Engineer: The surface our nanobody covers is a mostly helical patch on a transcriptional regulator of the Spx/MgsR family, from Polynucleobacter.

The target is: MSIKIFGIPNCNTVKKARDWLVTNNVDHDFIDFKKQIPTESLLLGWLSNVGSDVLINRKGTTWRALTADQQLLAQTQGGAIELMISKPSIIKRPVLQQEGRILLGFDEAKYTDFFKHQE

The starting nanobody is: QVQLAETGGGLVQPGGARTLSCAASESLLSILIIGWYRQAPGKPRELVAEINSGGNTNYGDSLKGRFTISRDNAANTVNLQMNNLAPEDTALYYCNAWKSIDGRLRHYWGQGTQVTVSS

In silico complex, binder last:
């Protein structure tokens, strides 16, 4: 079953996650958010898993550039999906996915624990 | 084009209950997110409740605990159970649906059904 890691290639956290996967011999596909924009159904699945408060980066410049109305809309599932498709850089990165499970960001202990449940 | 028809509105006494129903012109299985918004006179439209194709729900902050959204795929309807109604719940209640068409996210509104809670 393929492991997918989503993000932006020039991000340090994404590089750390990809390096960890290589070092630990985890076969995976890297998906660049800007070249392969996530589909509506993929994002709906992620939102059902973690919620928009966790998935959308509210501490970055992309969020701060939004109007108040745009930020309010992002509290709805449809608005959050529309925002993430139009501005993929707002999605927290990397997103590590196996089947219906995801992890956001990179933490070595969390990555180690995530793969303990592959049985 | 998705068409949405709301029913179940009307006059309700304080403390009462009411169920709103939204019928969709096409299968709920083809709709990513469907739910309810409301607009009281002089106020902006606000999210009441929404449910996605996977069954995940989202509620407006002030409405949690009194309102329950559910979907009936066989009847092709989405229902909003409203309990312990108060005058501040008086509003025009709209059904709203989000669907992906040709790679573009579209949303559709019903005409609304009035709920009036007498003081």
């Amino acid at each position: 079953m393929s492991i997918k890691i989503f993000g932006i290639p020039n991000c340090n956290t994404v590089k750390k996650a990809r390096d960890w996967l290589v070092t630990n011999n985890v076969d995976h596909d890297f998906i660049d958010f800007k070249k392969q924009i996530p589909t509506e159904s993929l994002l709906l699945g992620w939102l059902s898993n973690v919620g928009s408060d966790v998935l959308i980066n509210r501490k970055g410049t992309t969020w701060r550039a939004l109007t108040a109305d745009q930020q309010l809309l992002a509290q709805t599932q449809g608005g959050a999906i529309e925002l993430m498709i139009s501005k993929p850089s707002i999605i927290k990165r990397p997103v590590l996915q196996q089947e219906g499970r995801i992890l956001l960001g990179f933490d070595e202990a969390k990555y180690t624990d995530f793969f303990k449940h592959q049985e | 084009q998705v068409q949405l028809a709301e029913t179940g509105g009307g006059l309700v006494q304080p403390g009462g209950a009411r169920t709103l129903s939204c019928a969709a012109s096409e299968s709920l299985l083809s709709i990513l997110i469907i739910g309810w918004y409301r607009q009281a006179p002089g106020k902006p439209r606000e999210l009441v409740a929404e449910i996605n194709s996977g069954g995940n729900t989202n509620y407006g902050d002030s409405l949690k605990g009194r309102f329950t959204i559910s979907r009936d795929n066989a009847a092709n309807t989405v229902n909003l159970q409203m309990n312990n109604l108060a005058p501040e719940d008086t509003a025009l209640y709209y059904c709203n649906a989000w669907k992906s068409i040709d790679g573009r996210l579209r949303h559709y509104w019903g005409q609304g059904t009035q709920v009036t809670v007498s003081s």

Numbering runs sequentially along each chain, without an antibody scheme. How does the binder sit?

Analyst: Its three CDR loops meet the target around E40, L44, S48 and the stretch from Q75 to E82. All structures and binding changes here are computed, not measured. Each trial makes replacements in the best design so far and is compared with it.

Engineer: Binder I33, in CDR1, rests against target L44 and Q77. If we swap in I33L, does the binder hold on any differently?

Analyst: Yes, it is predicted to lose hold badly, with no reliable pose. Leucine is the same size but branches farther from the backbone, so shape probably matters here.

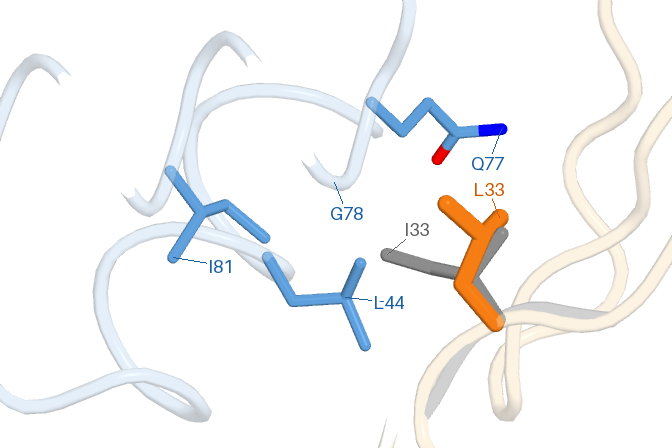
I33L overlaid on the earlier pose near target L44 and Q77, with old side chains gray, new ones orange and target residues blue. In every panel, a dashed line is a polar contact in that particular model; some don't hold up in repeat predictions, and the text doesn't count them.

Engineer: Binder S53, T57 and G103 only graze target L44, Q77 and E40, respectively. With S53Y, T57D and G103V, does it hold as well as before?

Analyst: No, it is predicted to hold less well, and its placement is uncertain. Added bulk or charge at the rim may be responsible.

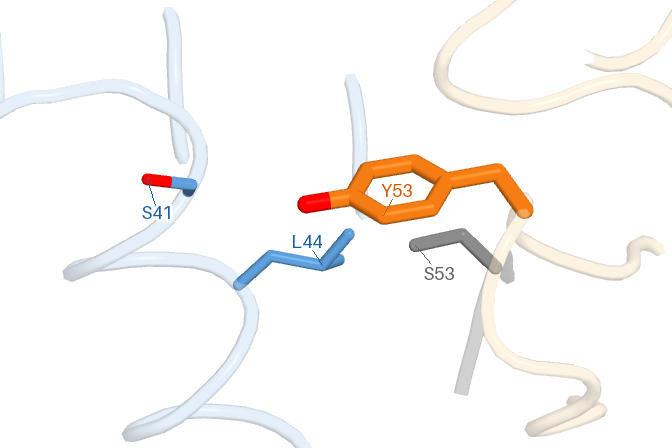
S53Y beside target S41 and L44.

Engineer: Now I33L comes with N56S and G103Y. Besides the contacts of I33 and G103, binder N56 leans on target S48. Does this disrupt association?

Analyst: Yes, severely in the prediction, leaving no dependable pose. I33L does that alone, so we learn little about the others.

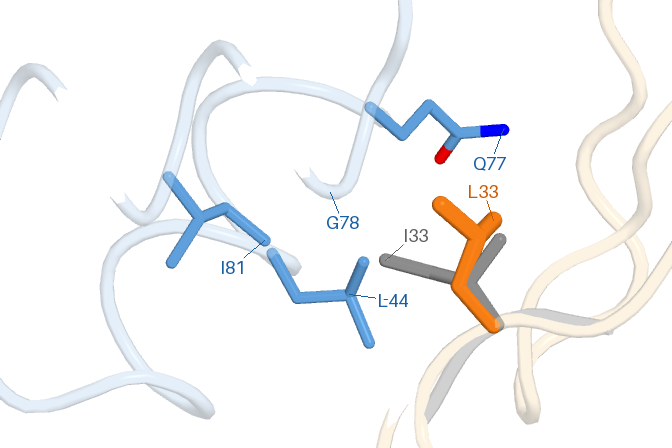
I33L overlaid on the earlier pose near target L44, Q77 and I81.

Engineer: Binder N58, in CDR2, hydrogen-bonds to the backbone of target Q75. Any binding benefit from N58L?

Analyst: No predicted benefit, no harm, so N58 stays. Leucine just brushes target Q75, T76 and Q77, while binder E50 gains a hydrogen bond to Q77. The lost bond seems dispensable, or compensated.

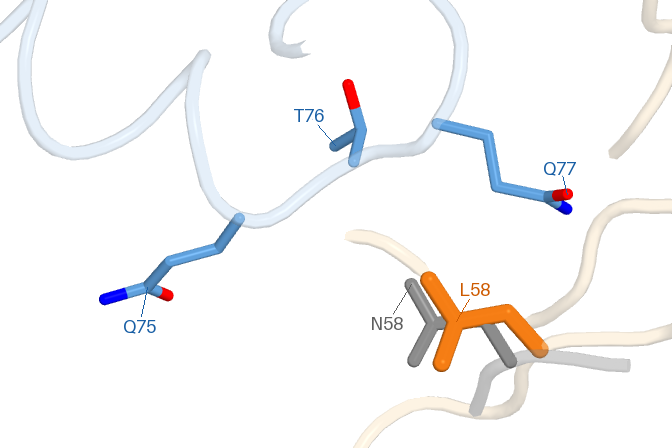
N58L beside target Q75, T76 and Q77.

Engineer: Binder N52, in CDR2, touches target L44 and Q77 and hydrogen-bonds to S48 and Q77. Does N52Y change the hold?

Analyst: Yes, the predicted hold falls sharply, and no convincing pose emerges. The ring probably cannot fit where the small amide makes its bonds.

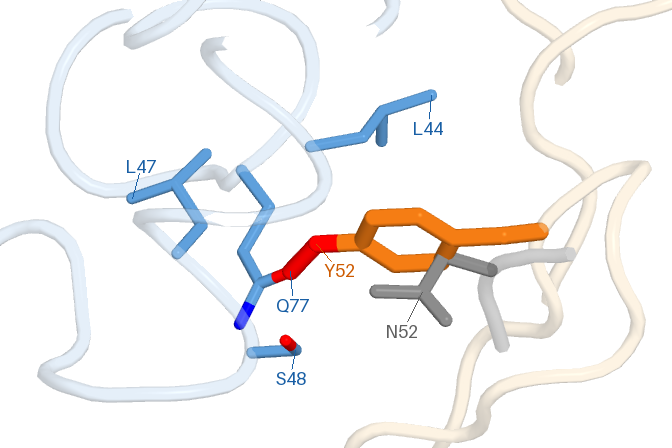
N52Y among target L44, S48 and Q77.

Engineer: Take I33V, N56T and I101V. I33 contacts target L44 and Q77, N56 contacts S48, and I101 has no steady partner. Does the variant hold as well?

Analyst: Yes, and even better in the prediction, so all three carry forward. V33 nestles against target Q77 and G78, T56 makes a backbone hydrogen bond with Q77, and V101 remains unengaged. The binder's framework L47 reaches target T76, though N52 loses its bond to S48 and S100 its packing against E40. The binder may seat more snugly around Q77, but no single replacement can take the credit.

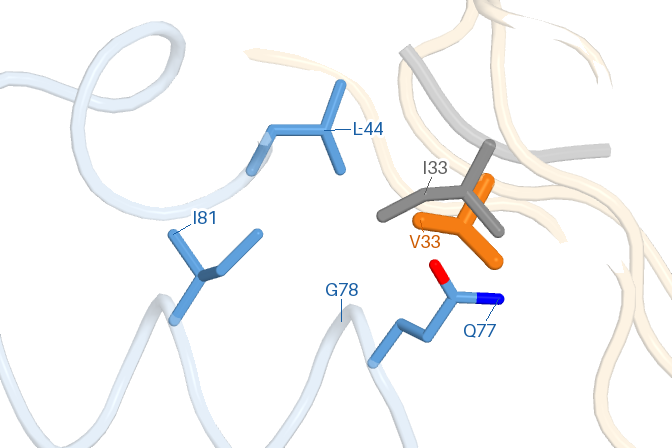
I33V near target L44, Q77 and G78.

Engineer: Binder V33 meets target Q77 and G78. In CDR3, S100 hydrogen-bonds to target E40, and L105 lies against I81 and E82. Do V33R, S100N and L105R disrupt association?

Analyst: Yes, predicted association drops steeply, with no settled pose. Despite nearby target glutamates, long charged arginines may fit these packing positions poorly.

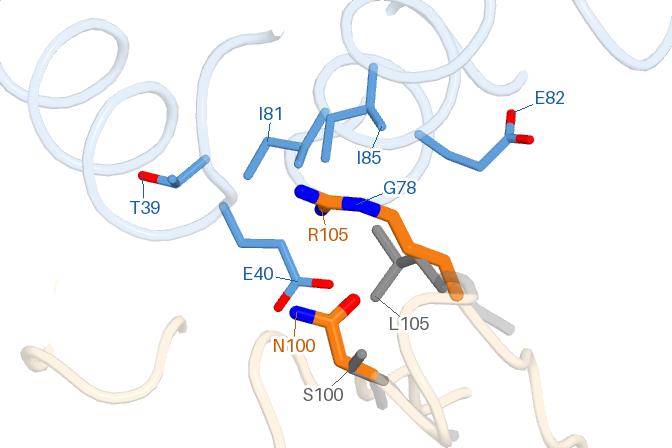
L105R and S100N overlaid on the earlier pose near target E40, I81 and E82.

Engineer: Binder W98, in CDR3, covers target L73, G78, G79 and E82. Any benefit from W98L?

Analyst: None. It's a major predicted liability, without a trustworthy pose. Glycines leave the helix backbone exposed, and leucine probably cannot cover it as a broad, flat ring does.

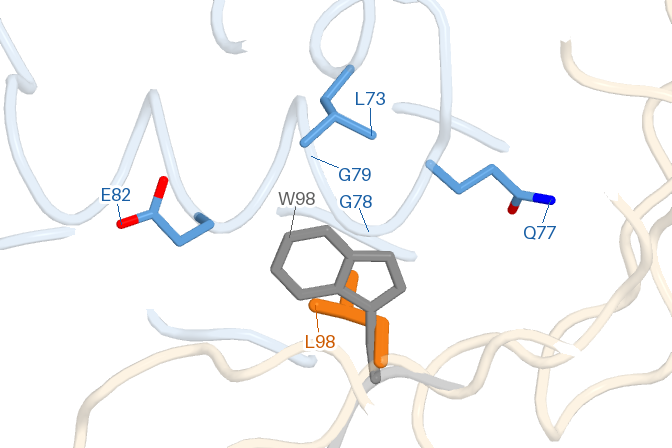
W98L overlaid on the earlier pose near target L73, G78 and G79.

Engineer: Binder L32 contacts target L44 and I81, S53 skims L44, and W98 spans the glycines. Do L32T, S53H and W98R alter the hold?

Analyst: Yes, the modelled hold is far weaker and the placement unresolved. Losing two hydrophobic side chains is a plausible cause.

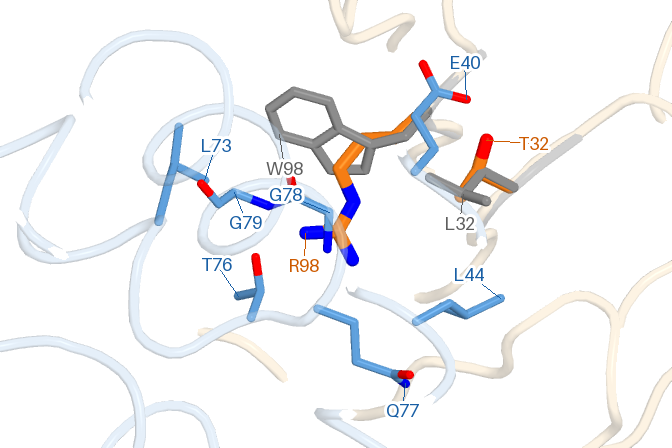
L32T and W98R overlaid on the earlier pose near target L44, L73 and G78.

Engineer: With V33Q alone, at the position against target Q77 and G78, does the binder hold as well?

Analyst: No, it is expected to hold far less well, and finds no clear pose. Given the leucine result, this spot seems to prefer a compact, nonpolar side chain branched near the backbone.

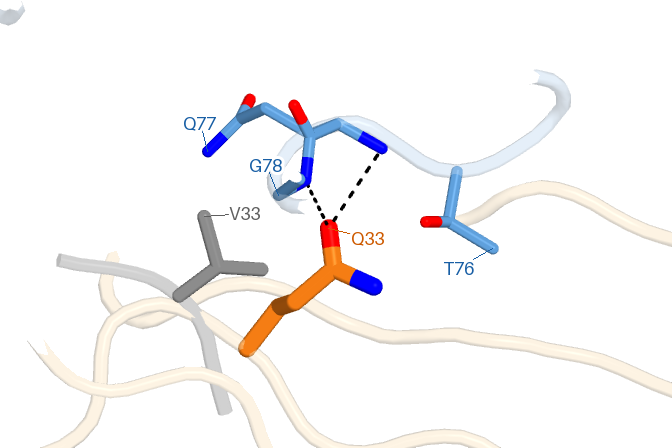
V33Q beside target T76, Q77 and G78.

Engineer: Does L105E, replacing the leucine on target I81 and E82, disrupt association?

Analyst: Yes, the predicted disruption is large, and no pose is credible. Glutamate likely sacrifices hydrophobic contact while bringing negative charge near target E40 and E82.

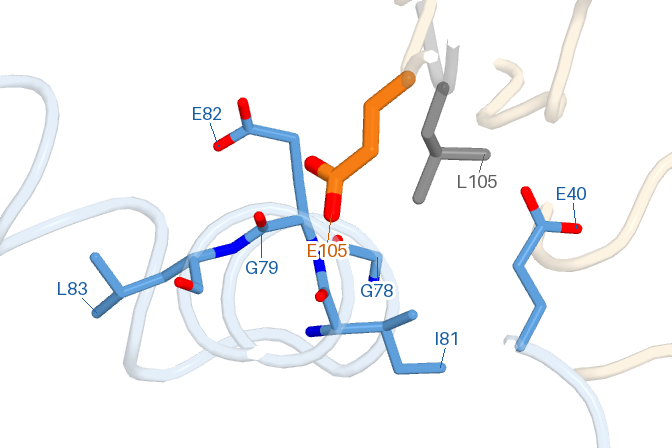
L105E overlaid on the earlier pose near target E40, I81 and E82.

Engineer: Binder L32, W98 and L105 together cover target L44, L73, the glycines, I81 and E82. Any benefit from L32I, W98N and L105R?

Analyst: None, and the predicted cost is heavy, with the pose in doubt. Losing the tryptophan might suffice, although all three could contribute.

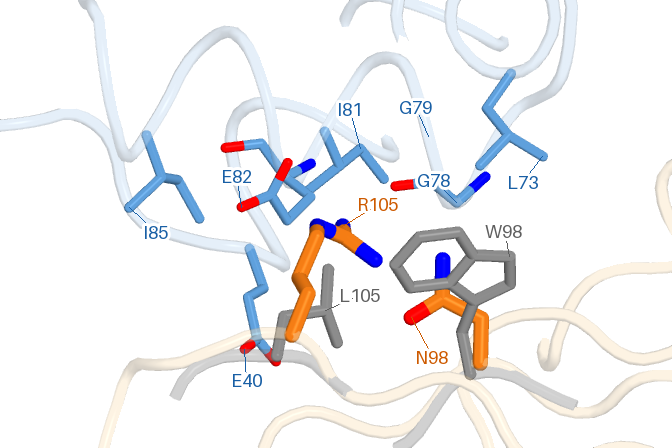
L105R and W98N overlaid on the earlier pose near target G78, I81 and E82.

Engineer: Binder E50 touches target T76 and Q77 and hydrogen-bonds to the Q77 backbone. S100 bonds to target E40, and H107 touches L73. Do E50A, S100L and H107Y change the hold?

Analyst: Yes, it weakens greatly in the prediction, with no reliable placement. Alanine and leucine side chains cannot make those hydrogen bonds, which may explain it.

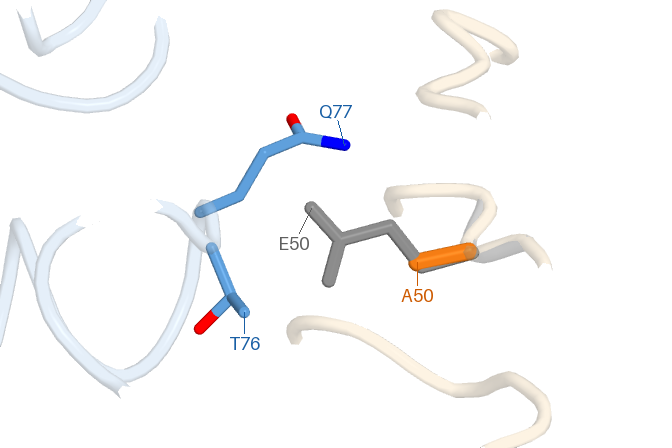
E50A overlaid on the earlier pose beside target T76 and Q77.

Engineer: Binder E50 and T56 both bond to target Q77, and W98 lies over the glycines. With E50H, T56Y and W98Q, does it hold as well?

Analyst: No, the computed hold is much poorer, with no firm pose. Rings may crowd Q77 while glutamine leaves the glycines uncovered.

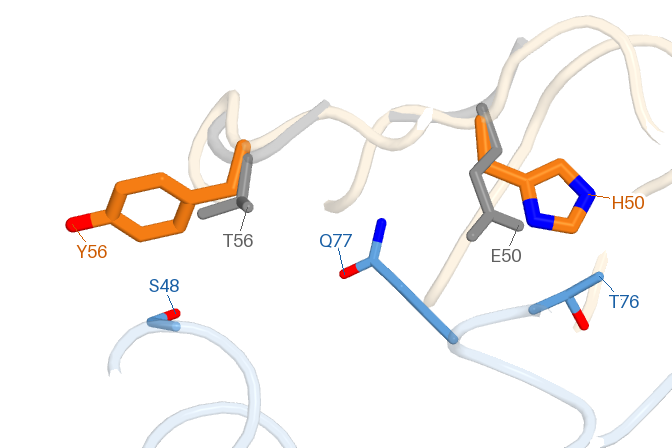
T56Y and E50H overlaid on the earlier pose near target S48, T76 and Q77.

Engineer: Binder S100 hydrogen-bonds to target E40. Does S100T disrupt association?

Analyst: No, association is predicted to improve, and T100 carries forward. The same bond persists, so the contacts don't explain the gain. Threonine's extra methyl may steady the loop.

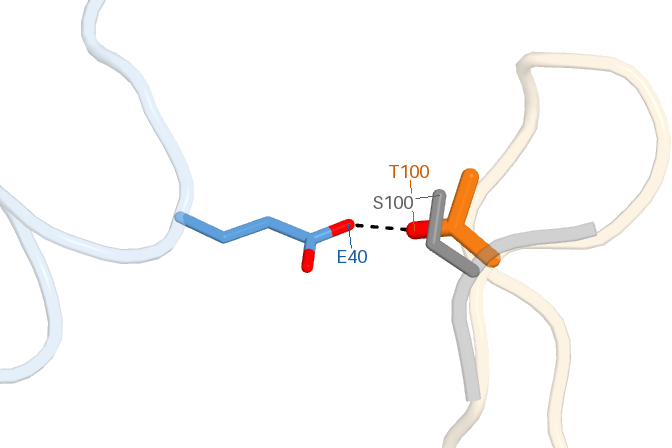
S100T beside target E40.

Engineer: Binder N52 touches target L44 and bonds to Q77, G54 has no steady contact, and T100 bonds to E40. Any benefit from N52T, G54L and T100I?

Analyst: None. They're a serious predicted liability, and the pose is uncertain. Isoleucine lacks the hydroxyl, threonine may not reach Q77, and losing glycine could strain CDR2.

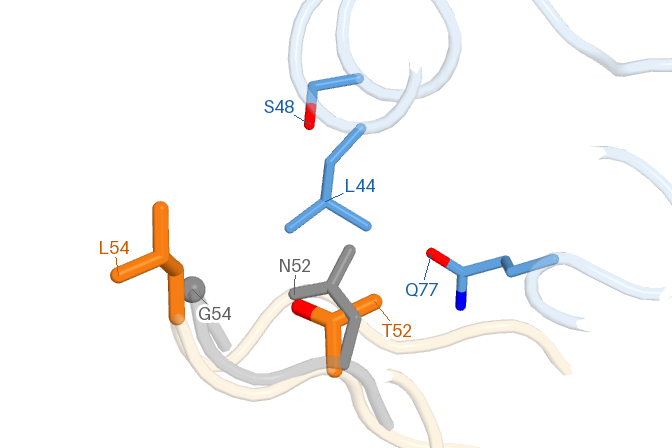
N52T and G54L overlaid on the earlier pose near target L44, S48 and Q77.

Engineer: Binder S53 grazes target L44. T56 now bonds to S48 as well as Q77, and T100 to E40. Do S53I, T56N and T100S change the hold?

Analyst: Yes, it is predicted to lose some hold. I53 still only grazes L44, S100 keeps its bond, and N56 bonds to S48 but not Q77. That lost bond and undoing S100T may both contribute.

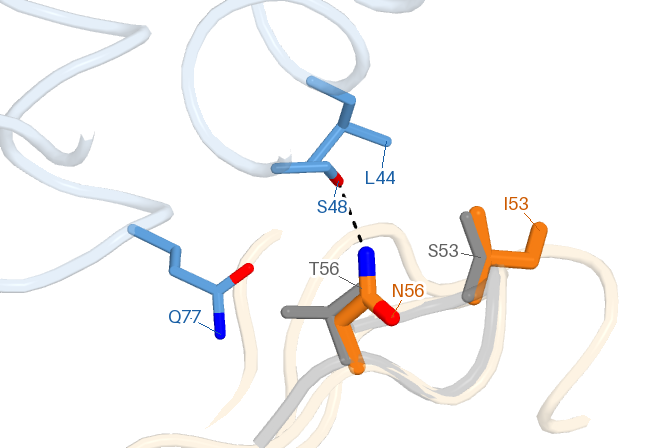
T56N and S53I near target L44, S48 and Q77.

Engineer: Binder L32 contacts target E40, L44 and I81, E50 bonds to Q77 and touches T76, and L105 meets I81 and E82. With L32V, E50Y and L105V, does it hold as well?

Analyst: No, predicted binding is far weaker, without a convincing pose. The valines may fall short of I81, and tyrosine may crowd Q77.

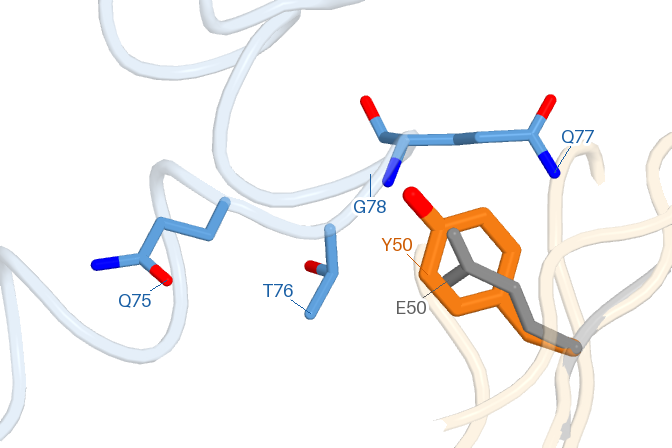
E50Y overlaid on the earlier pose near target T76, Q77 and G78.

Engineer: Binder N58 now just brushes target Q75, T76 and Q77. Does N58R disrupt association?

Analyst: Yes, the predicted loss is large, with no dependable pose. Such light contacts don't explain it. Leucine was tolerated earlier, so arginine's length or charge may be the trouble.

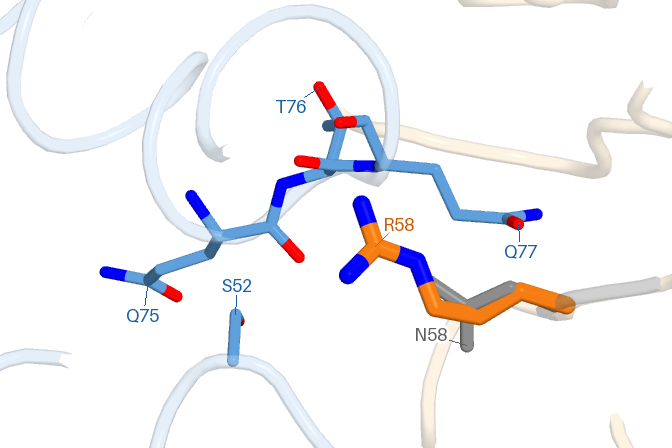
N58R near target Q75, T76 and Q77.

Engineer: Which design is best overall?

Analyst: The one carrying I33V, N56T, S100T and I101V. It is predicted to bind far better than the start, though its modelled interface is only moderately confident.

Its sequence is: QVQLAETGGGLVQPGGARTLSCAASESLLSILVIGWYRQAPGKPRELVAEINSGGTTNYGDSLKGRFTISRDNAANTVNLQMNNLAPEDTALYYCNAWKTVDGRLRHYWGQGTQVTVSS

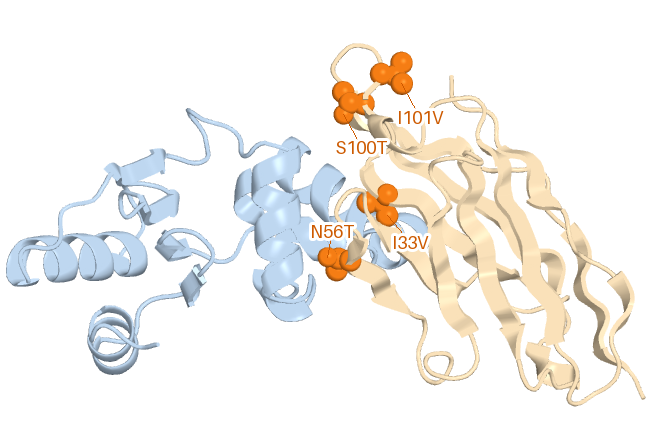
The final complex, with the target pale blue, the binder pale orange and side chains that differ from the start as orange spheres.

Engineer: So what does this target want from a binder?

Analyst: The predictions favor a broad ring, binder W98, over target G78 and G79, and compact V33 against Q77 and G78. Leucines at binder 32 and 105 cover the hydrophobic surface around target I81, while Y37, L47 and H107 meet target L73 and T76. Binder E50, N52 and T56 hydrogen-bond with target Q77, and threonine is preferred to serine at 100, facing E40. Support for L32, E50 and T56 comes only from combined replacements and contacts. The predictions argue against leucine or glutamine at binder 33, a bulky ring at 52, arginine at 58, a smaller side chain at 98 and negative charge at 105.